Editing a helical minibinder against a Tegunavirus protein

The starting design is a 76-residue minibinder whose two helices lie against a mostly helical face of its target, an Acb2/Tad1 hairpin domain-containing protein from Tegunavirus. All structures here are computed, and so is every verdict on whether an edit strengthens, weakens or preserves binding.

Target sequence: MIEDIKGYKPHTDQKIETVNRIKSLEVELDKLFTEIETELVNEWSIIHAMDESPEADAAFDDNSERYRQVATAKERLKEASMWACRAVFRPTESY

Starting binder: KKKKKKKKKRRKKRKRRLIKMIKWLIPLIIRLLRRIEDEDGSEDVLAQIPHLLKILIEFLKELEEEEEEEEEEARR

Folding the sequences together gives this model.
């Protein structure tokens, strides 16, 4: 009985540490997604300097699709972090 | 007349692409600025912002030139 009570307190500290680790990884991945977005901007600038051609049109379309994919990835990352933290701290544990 | 029509169509497509890229750049720069507020400015963020701002300024100048050319053609 007494050991069960003690186990509960260290259990809560581990959950806080887990949430902090989740948030730290989210920040790192968001940094990588931002680097990808910056690279897509640089690529767009290169395509923009090309003479008009079917190849340039295809490259613009590909660049737009990849931008959309990164934007979706950023949204899903925020959602994944939120649900993972929620799973660690269930509402009933705050009692 | 055909050459003028092709040039006008090419200019309109180029303008549309510039506007789309500018609409993309502004939120990206804003997100990077917010990261500085939330974190001590990292070297990566501090380098990215001036680079993207330079690109944005270049694209805005190009868009202004395209609009000026359209206005000149409309005065004919």
């Amino acid at each position: 009985m007494i050991e069960d009570i003690k186990g509960y307190k260290p259990h809560t500290d581990q959950k806080i540490e887990t949430v902090n680790r989740i948030k730290s990884l989210e920040v790192e991945l968001d940094k990588l997604f931002t680097e990808i977005e910056t690279e897509l901007v640089n690529e767009w600038s290169i395509i923009h300097a090309m003479d008009e051609s079917p190849e340039a049109d295809a490259a613009f379309d590909d660049n737009s699709e990849r931008y959309r994919q990164v934007a979706t990835a950023k949204e899903r990352l925020k959602e994944a972090s939120m649900w993972a933290c929620r799973a660690v701290f269930r509402p009933t544990e705050s009692y | 007349k055909k050459k003028k029509k092709k040039k006008k169509k090419r200019r309109k497509k180029r303008k549309r692409r510039l506007i789309k890229m500018i609409k993309w750049l502004i939120p990206l720069i804003i997100r990077l600025l917010r990261r500085i507020e939330d974190e001590d400015g990292s070297e990566d963020v501090l380098a990215q912002i001036p680079h993207l701002l330079k690109i944005l300024i270049e694209f805005l100048k190009e868009l202004e030139e395209e609009e000026e050319e359209e206005e000149e053609e409309a005065r004919r």

The binder's first helix makes most of the contacts. Its Arg10, Lys13 and Arg17 form salt bridges with the target's Glu52 and Asp57, while its Leu18, Met21 and Leu25 cover the target's Trp44 and Val41. The second helix approaches those same hydrophobic residues and hydrogen bonds to target Asn42 and His48.

Each round edits the baseline, meaning the best design so far. Edited positions always belong to the binder.

Is the binder predicted to attach better after changing arginine 14 to threonine and arginine 17 to tyrosine?

Result: No, far less well. In the baseline, Arg14 hydrogen bonds to target His48, and Arg17 pairs with target Asp57 while resting on Phe60. The variant has no reliable placement. Threonine's shorter reach and tyrosine's lack of charge are both plausible causes.

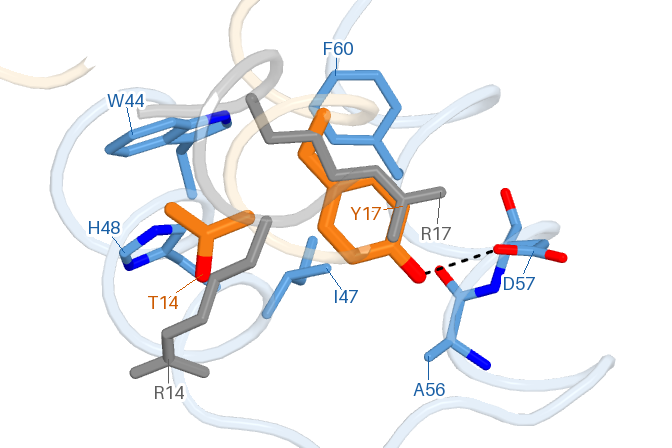
Arginine 14 to threonine and arginine 17 to tyrosine near target His48, Asp57 and Phe60, with old side chains gray, new ones orange and target residues blue. The close-ups each come from a single predicted structure, whose polar contacts are dashed; the text counts only contacts that most of the models share.

Is a variant with leucine 18 to lysine, glutamine 48 to arginine and leucine 52 to phenylalanine predicted to bind more tightly than the baseline?

Result: No, binding is much weaker. Arg48 gains a salt bridge with target Glu35, and Phe52 covers target Thr38 as well as Val41. But Lys18 only grazes target Trp44, where leucine packed, and binder Arg14 loses its hold on target His48. A charge in the hydrophobic patch may cost more than the new contacts return.

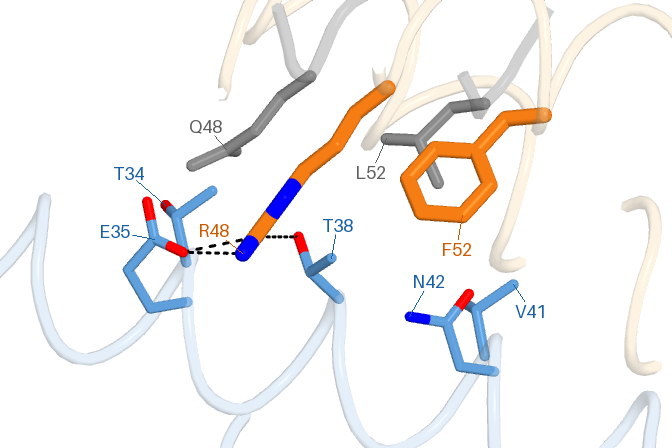
Glutamine 48 to arginine and leucine 52 to phenylalanine beside target Glu35, Thr38 and Val41.

Is predicted binding lower or higher after arginine 17 to tyrosine, methionine 21 to isoleucine and arginine 31 to aspartate?

Result: Much lower, with no dependable pose. Met21 spanned target Val41 and Trp44, which a shorter, branched residue may struggle to do. Asp31 also puts a negative charge where arginine paired with target Glu37.

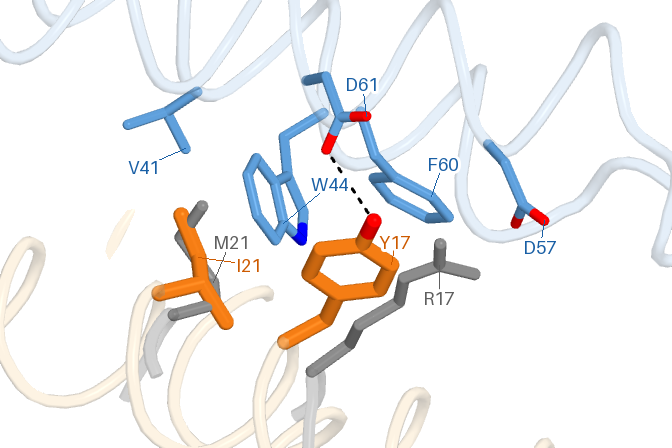
Arginine 17 to tyrosine and methionine 21 to isoleucine near target Val41, Trp44 and Asp57.

What is the expected outcome of arginine 17 to tyrosine, leucine 28 to phenylalanine and glutamate 62 to glutamine?

Result: Probably greatly diminished binding. Leu28 lay against target Glu37 and Glu62 hydrogen bonded to target His48, but the variant's position is uncertain. Tyr17 recurs with different companions, which casts suspicion on it without isolating it.

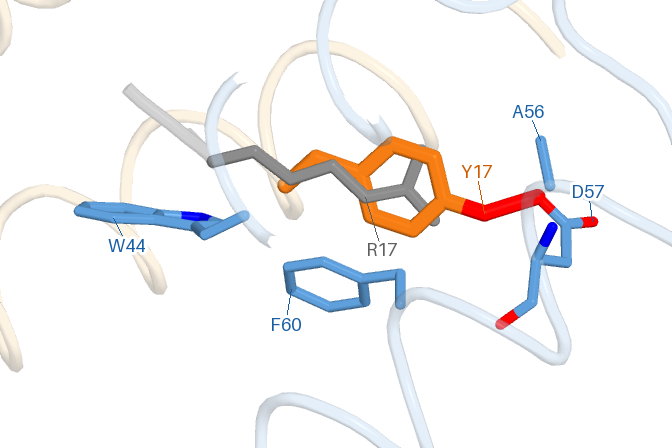
Arginine 17 to tyrosine beside target Trp44, Asp57 and Phe60.

Does the modelled binder attach better after arginine 17 to glutamate and leucine 18 to isoleucine?

Result: No, far less well. Glu17 touches target Trp44, but trades the Asp57 salt bridge for a like charge near target Asp61. Ile18 shifts from target Trp44 to His48, and binder Lys13 loses its bridge to target Glu52. Repulsion from this acidic stretch likely contributes.

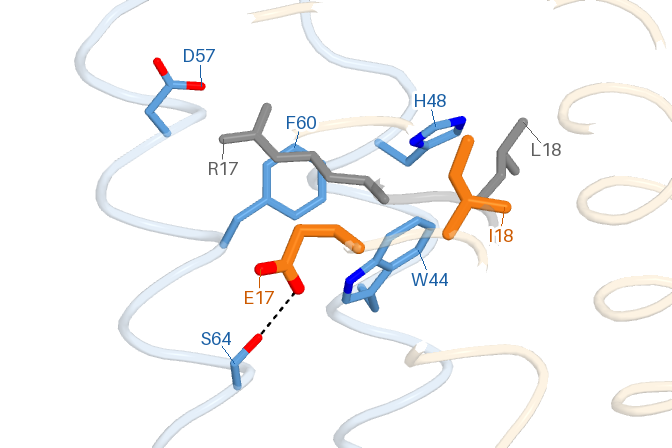
Arginine 17 to glutamate and leucine 18 to isoleucine near target Trp44, His48 and Asp57.

With lysine 13 to arginine, arginine 35 to glutamine and glutamine 48 to aspartate, is binding expected to be tighter?

Result: No, much weaker, and no clear pose emerges. Lys13 bridged target Glu52 and Asp57, Arg35 hydrogen bonded to target Thr34, and Gln48 skimmed the surface near target Glu35. Arg13 keeps the positive charge, and the contacts do not reveal which edit is costly.

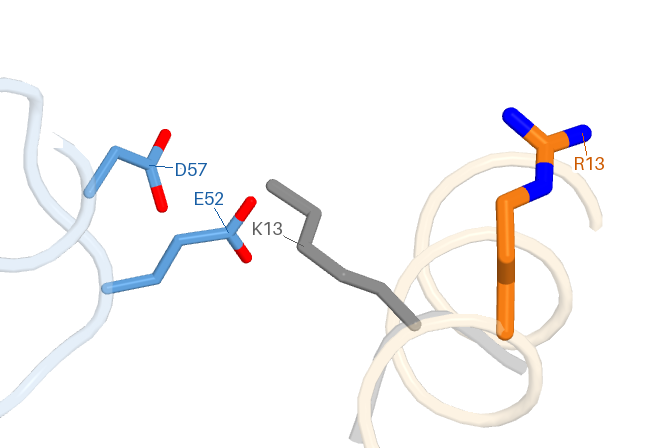
Lysine 13 to arginine, laid onto the baseline's pose beside target Glu52 and Asp57.

Is computed binding lower or higher after arginine 14 to isoleucine, leucine 18 to isoleucine and glutamine 48 to leucine?

Result: Far lower, without a trustworthy placement. Ile14 cannot supply arginine's hydrogen bond to target His48, and Ile18 reshapes a side chain that rested on target Trp44. Both branch close to the backbone, which helices tend to disfavor.

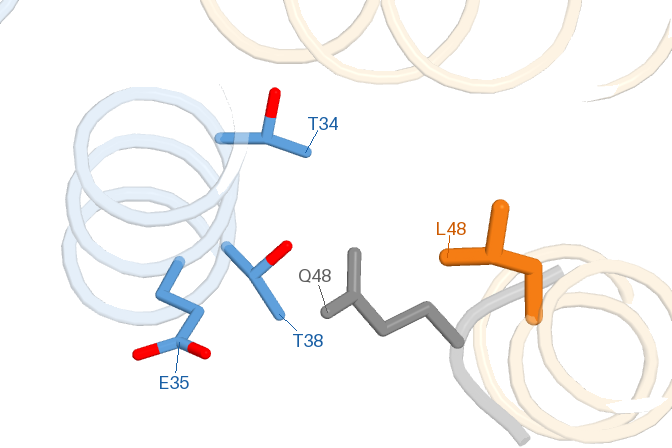
Glutamine 48 to leucine, overlaid on the baseline's pose near target Thr34, Glu35 and Thr38.

What should we expect from arginine 17 to phenylalanine and aspartate 44 to lysine?

Result: Probably much poorer binding. Lys44 could in principle relieve the repulsion between binder Asp44 and target Glu35, but the variant finds no convincing pose. Phenylalanine cannot pair with target Asp57, again suggesting that position 17 needs its charge.

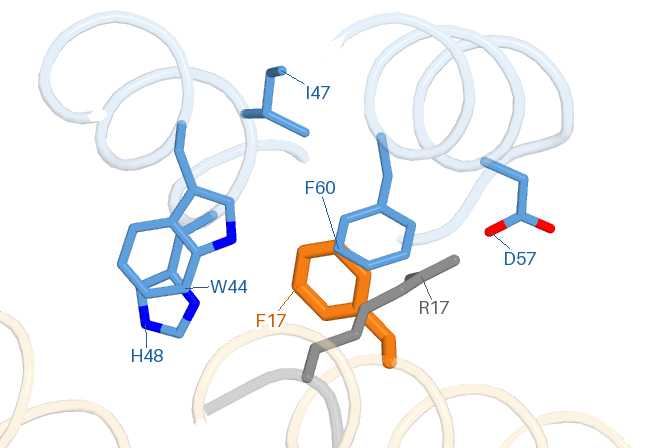
Arginine 17 to phenylalanine near target Trp44, Asp57 and Phe60.

Is attachment predicted to improve after arginine 14 to leucine, leucine 18 to isoleucine and tryptophan 24 to asparagine?

Result: No, it is far worse. These edits alter the residues meeting target His48, Trp44 and Tyr67, respectively. With no settled pose, their effects cannot be separated.

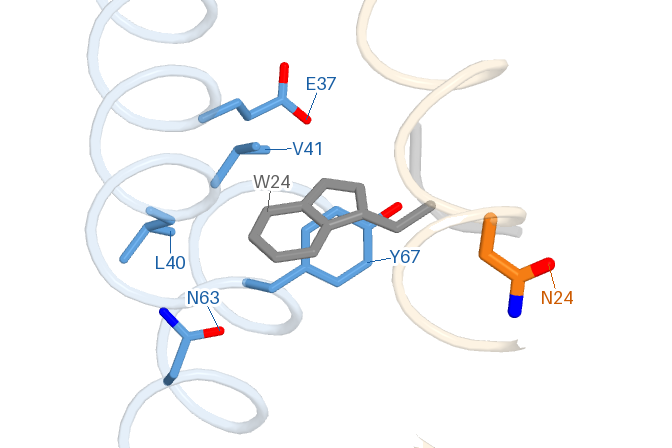
Tryptophan 24 to asparagine, laid onto the baseline's pose near target Asn63 and Tyr67.

Does the variant with leucine 18 to isoleucine, leucine 32 to alanine and leucine 52 to isoleucine bind more tightly in the model?

Result: No, much more weakly. Ile18 again leaves target Trp44 for His48, Ala32 loses touch with target Thr34, and Ile52 gives up target Val41 and merely brushes Thr38. All remain hydrophobic, so reach and shape seem to matter too.

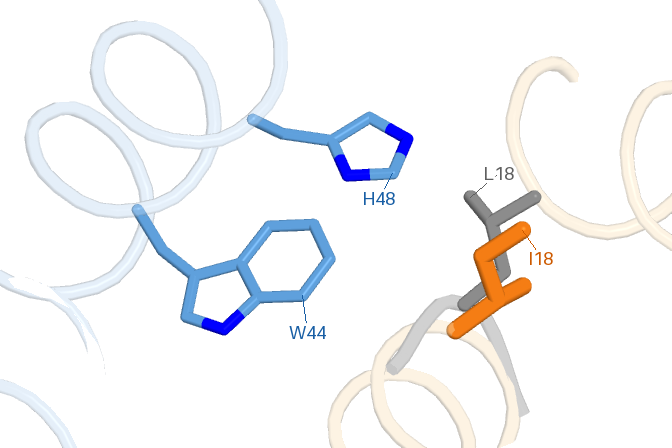
Leucine 18 to isoleucine beside target Trp44 and His48.

Is predicted binding lower or higher after isoleucine 55 to leucine and arginine 76 to glutamine?

Result: Higher, and both edits enter the baseline. Ile55 packed against target Val41, whereas Leu55 lightly touches Val41, Asn42 and Ser45. Position 76 has no lasting target contact either way, and binder Lys20 now sits near the like charge of target Arg68. These contacts do not explain the gain, though leucine may suit the helix better.

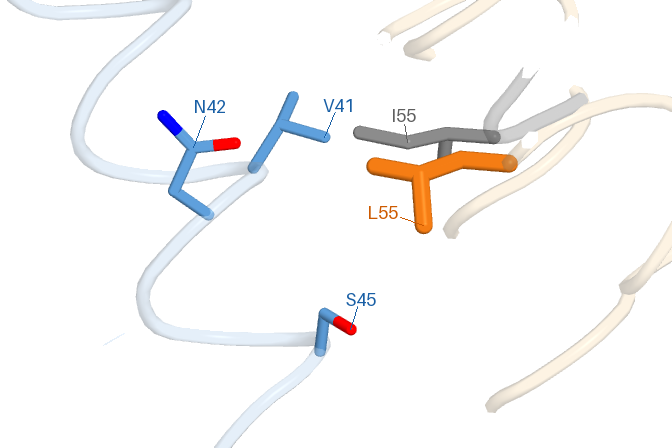
Isoleucine 55 to leucine near target Val41, Asn42 and Ser45.

What is the expected effect of leucine 32 to tyrosine, arginine 35 to phenylalanine and aspartate 40 to glutamine?

Result: Probably sharply diminished binding, with the pose unresolved. Leu32 and Arg35 met target Thr34, where the new rings may be too bulky. Gln40 also gives up the charge that paired the binder's loop with target Lys31.

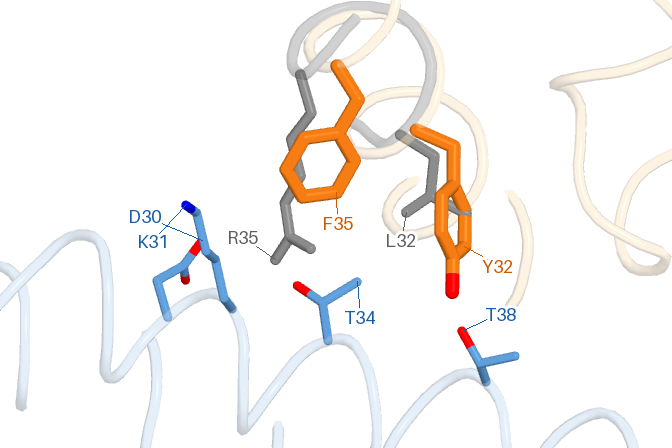
Leucine 32 to tyrosine and arginine 35 to phenylalanine, laid onto the baseline's pose near target Lys31 and Thr34.

Should the binder attach better, by prediction, after arginine 17 to proline, arginine 31 to leucine and glutamine 48 to leucine?

Result: No, far less well, and it lacks a reliable pose. Pro17 and Leu31 cannot keep the salt bridges to target Asp57 and Glu37. Proline may also kink the main binding helix.

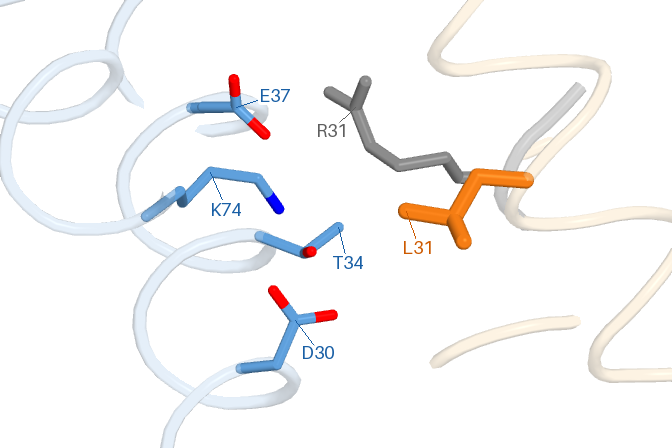
Arginine 31 to leucine, overlaid on the baseline's pose near target Asp30, Glu37 and Lys74.

Is a variant with tryptophan 24 to asparagine, arginine 35 to methionine and glutamine 48 to aspartate predicted to bind more tightly?

Result: Yes, and it becomes the baseline. Trp24 lay on target Ser64 and Tyr67, while Asn24 keeps the Tyr67 contact and adds a hydrogen bond involving the backbone. Met35 trades a hydrogen bond to target Thr34 for packing on it, and may suit neighboring target Lys31 better than a positive arginine does. Asp48, like glutamine, only skims target Thr38.

Binder Arg31 also switches from target Glu37 to Asp30, and binder Lys20 is no longer close to target Arg68. No single edit can take the credit. Asn24 and Asp48 both appeared in poor variants earlier, so a losing combination does not condemn each member.

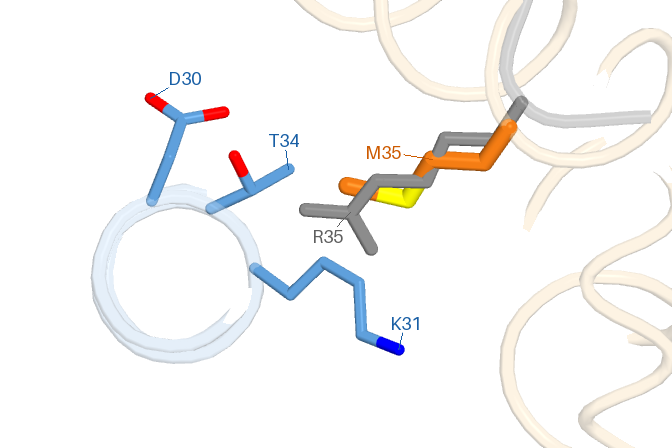
Arginine 35 to methionine beside target Asp30, Lys31 and Thr34.

Is modelled binding lower or higher after aspartate 40 to asparagine and glutamate 62 to valine?

Result: Much lower, with no dependable placement. Asn40 lacks the charge that paired with target Lys31, and Val62 cannot hydrogen bond to target His48 as glutamate did. Either loss could loosen the fit.

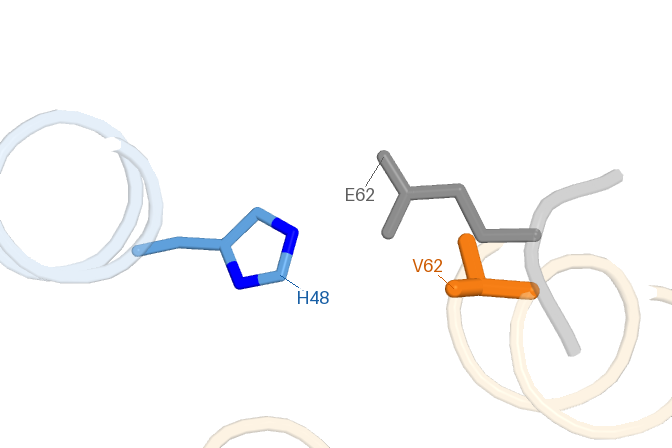
Glutamate 62 to valine beside target His48.

What is the expected outcome of arginine 14 to methionine, leucine 25 to glutamate and leucine 55 to phenylalanine?

Result: Probably greatly diminished binding, and the pose is uncertain. Arg14 rested on target His48, while both leucines sat by target Val41. Glu25 brings a charge to that hydrophobic spot, and Phe55 may crowd it.

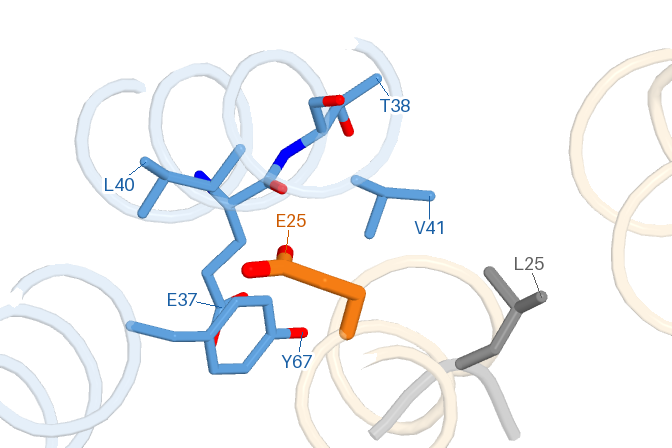
Leucine 25 to glutamate, laid onto the baseline's pose near target Glu37 and Val41.

The best design overall carries Asn24, Met35, Asp48, Leu55 and Gln76. It is predicted to bind better than the start, with a confidently modelled interface.

Final binder: KKKKKKKKKRRKKRKRRLIKMIKNLIPLIIRLLRMIEDEDGSEDVLADIPHLLKLLIEFLKELEEEEEEEEEEARQ

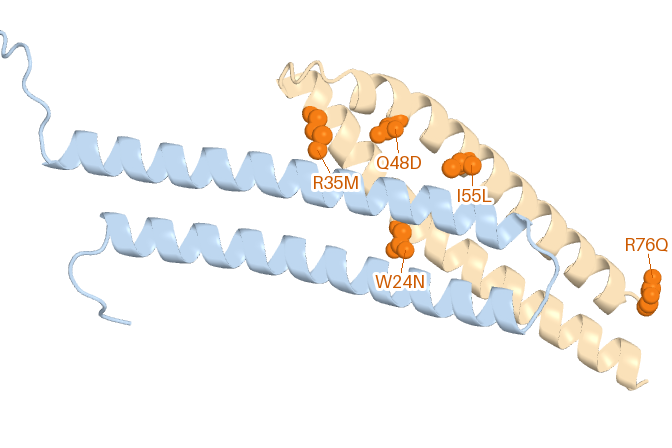
The whole final complex, with the target pale blue, the binder pale orange and side chains that differ from the start as orange spheres.

The predictions favor a hydrophobic center with polar anchors on either side, although edits always came in groups, so each preference is an inference. Target Val41 and Trp44 are covered by binder Leu18, Met21, Leu25, Leu52 and Phe59, with Leu55 alongside. Charges at 18 or 25, and isoleucine at 18, 21 or 52, appear only in poorer designs.

Positive side chains at binder positions 10, 13 and 17 suit target Glu52 and Asp57. Every variant replacing Arg17 fares badly, as does every one replacing Arg14, which joins binder Glu62 at target His48. At the other end, the predictions favor binder Asp40 against target Lys31, binder Arg31 near the target's acidic residues, and nonaromatic packing from binder Leu32 and Met35 on target Thr34. A small polar residue at binder position 24 can serve at target Tyr67. Above all, they argue against stripping these salt bridges or putting charge into the hydrophobic center.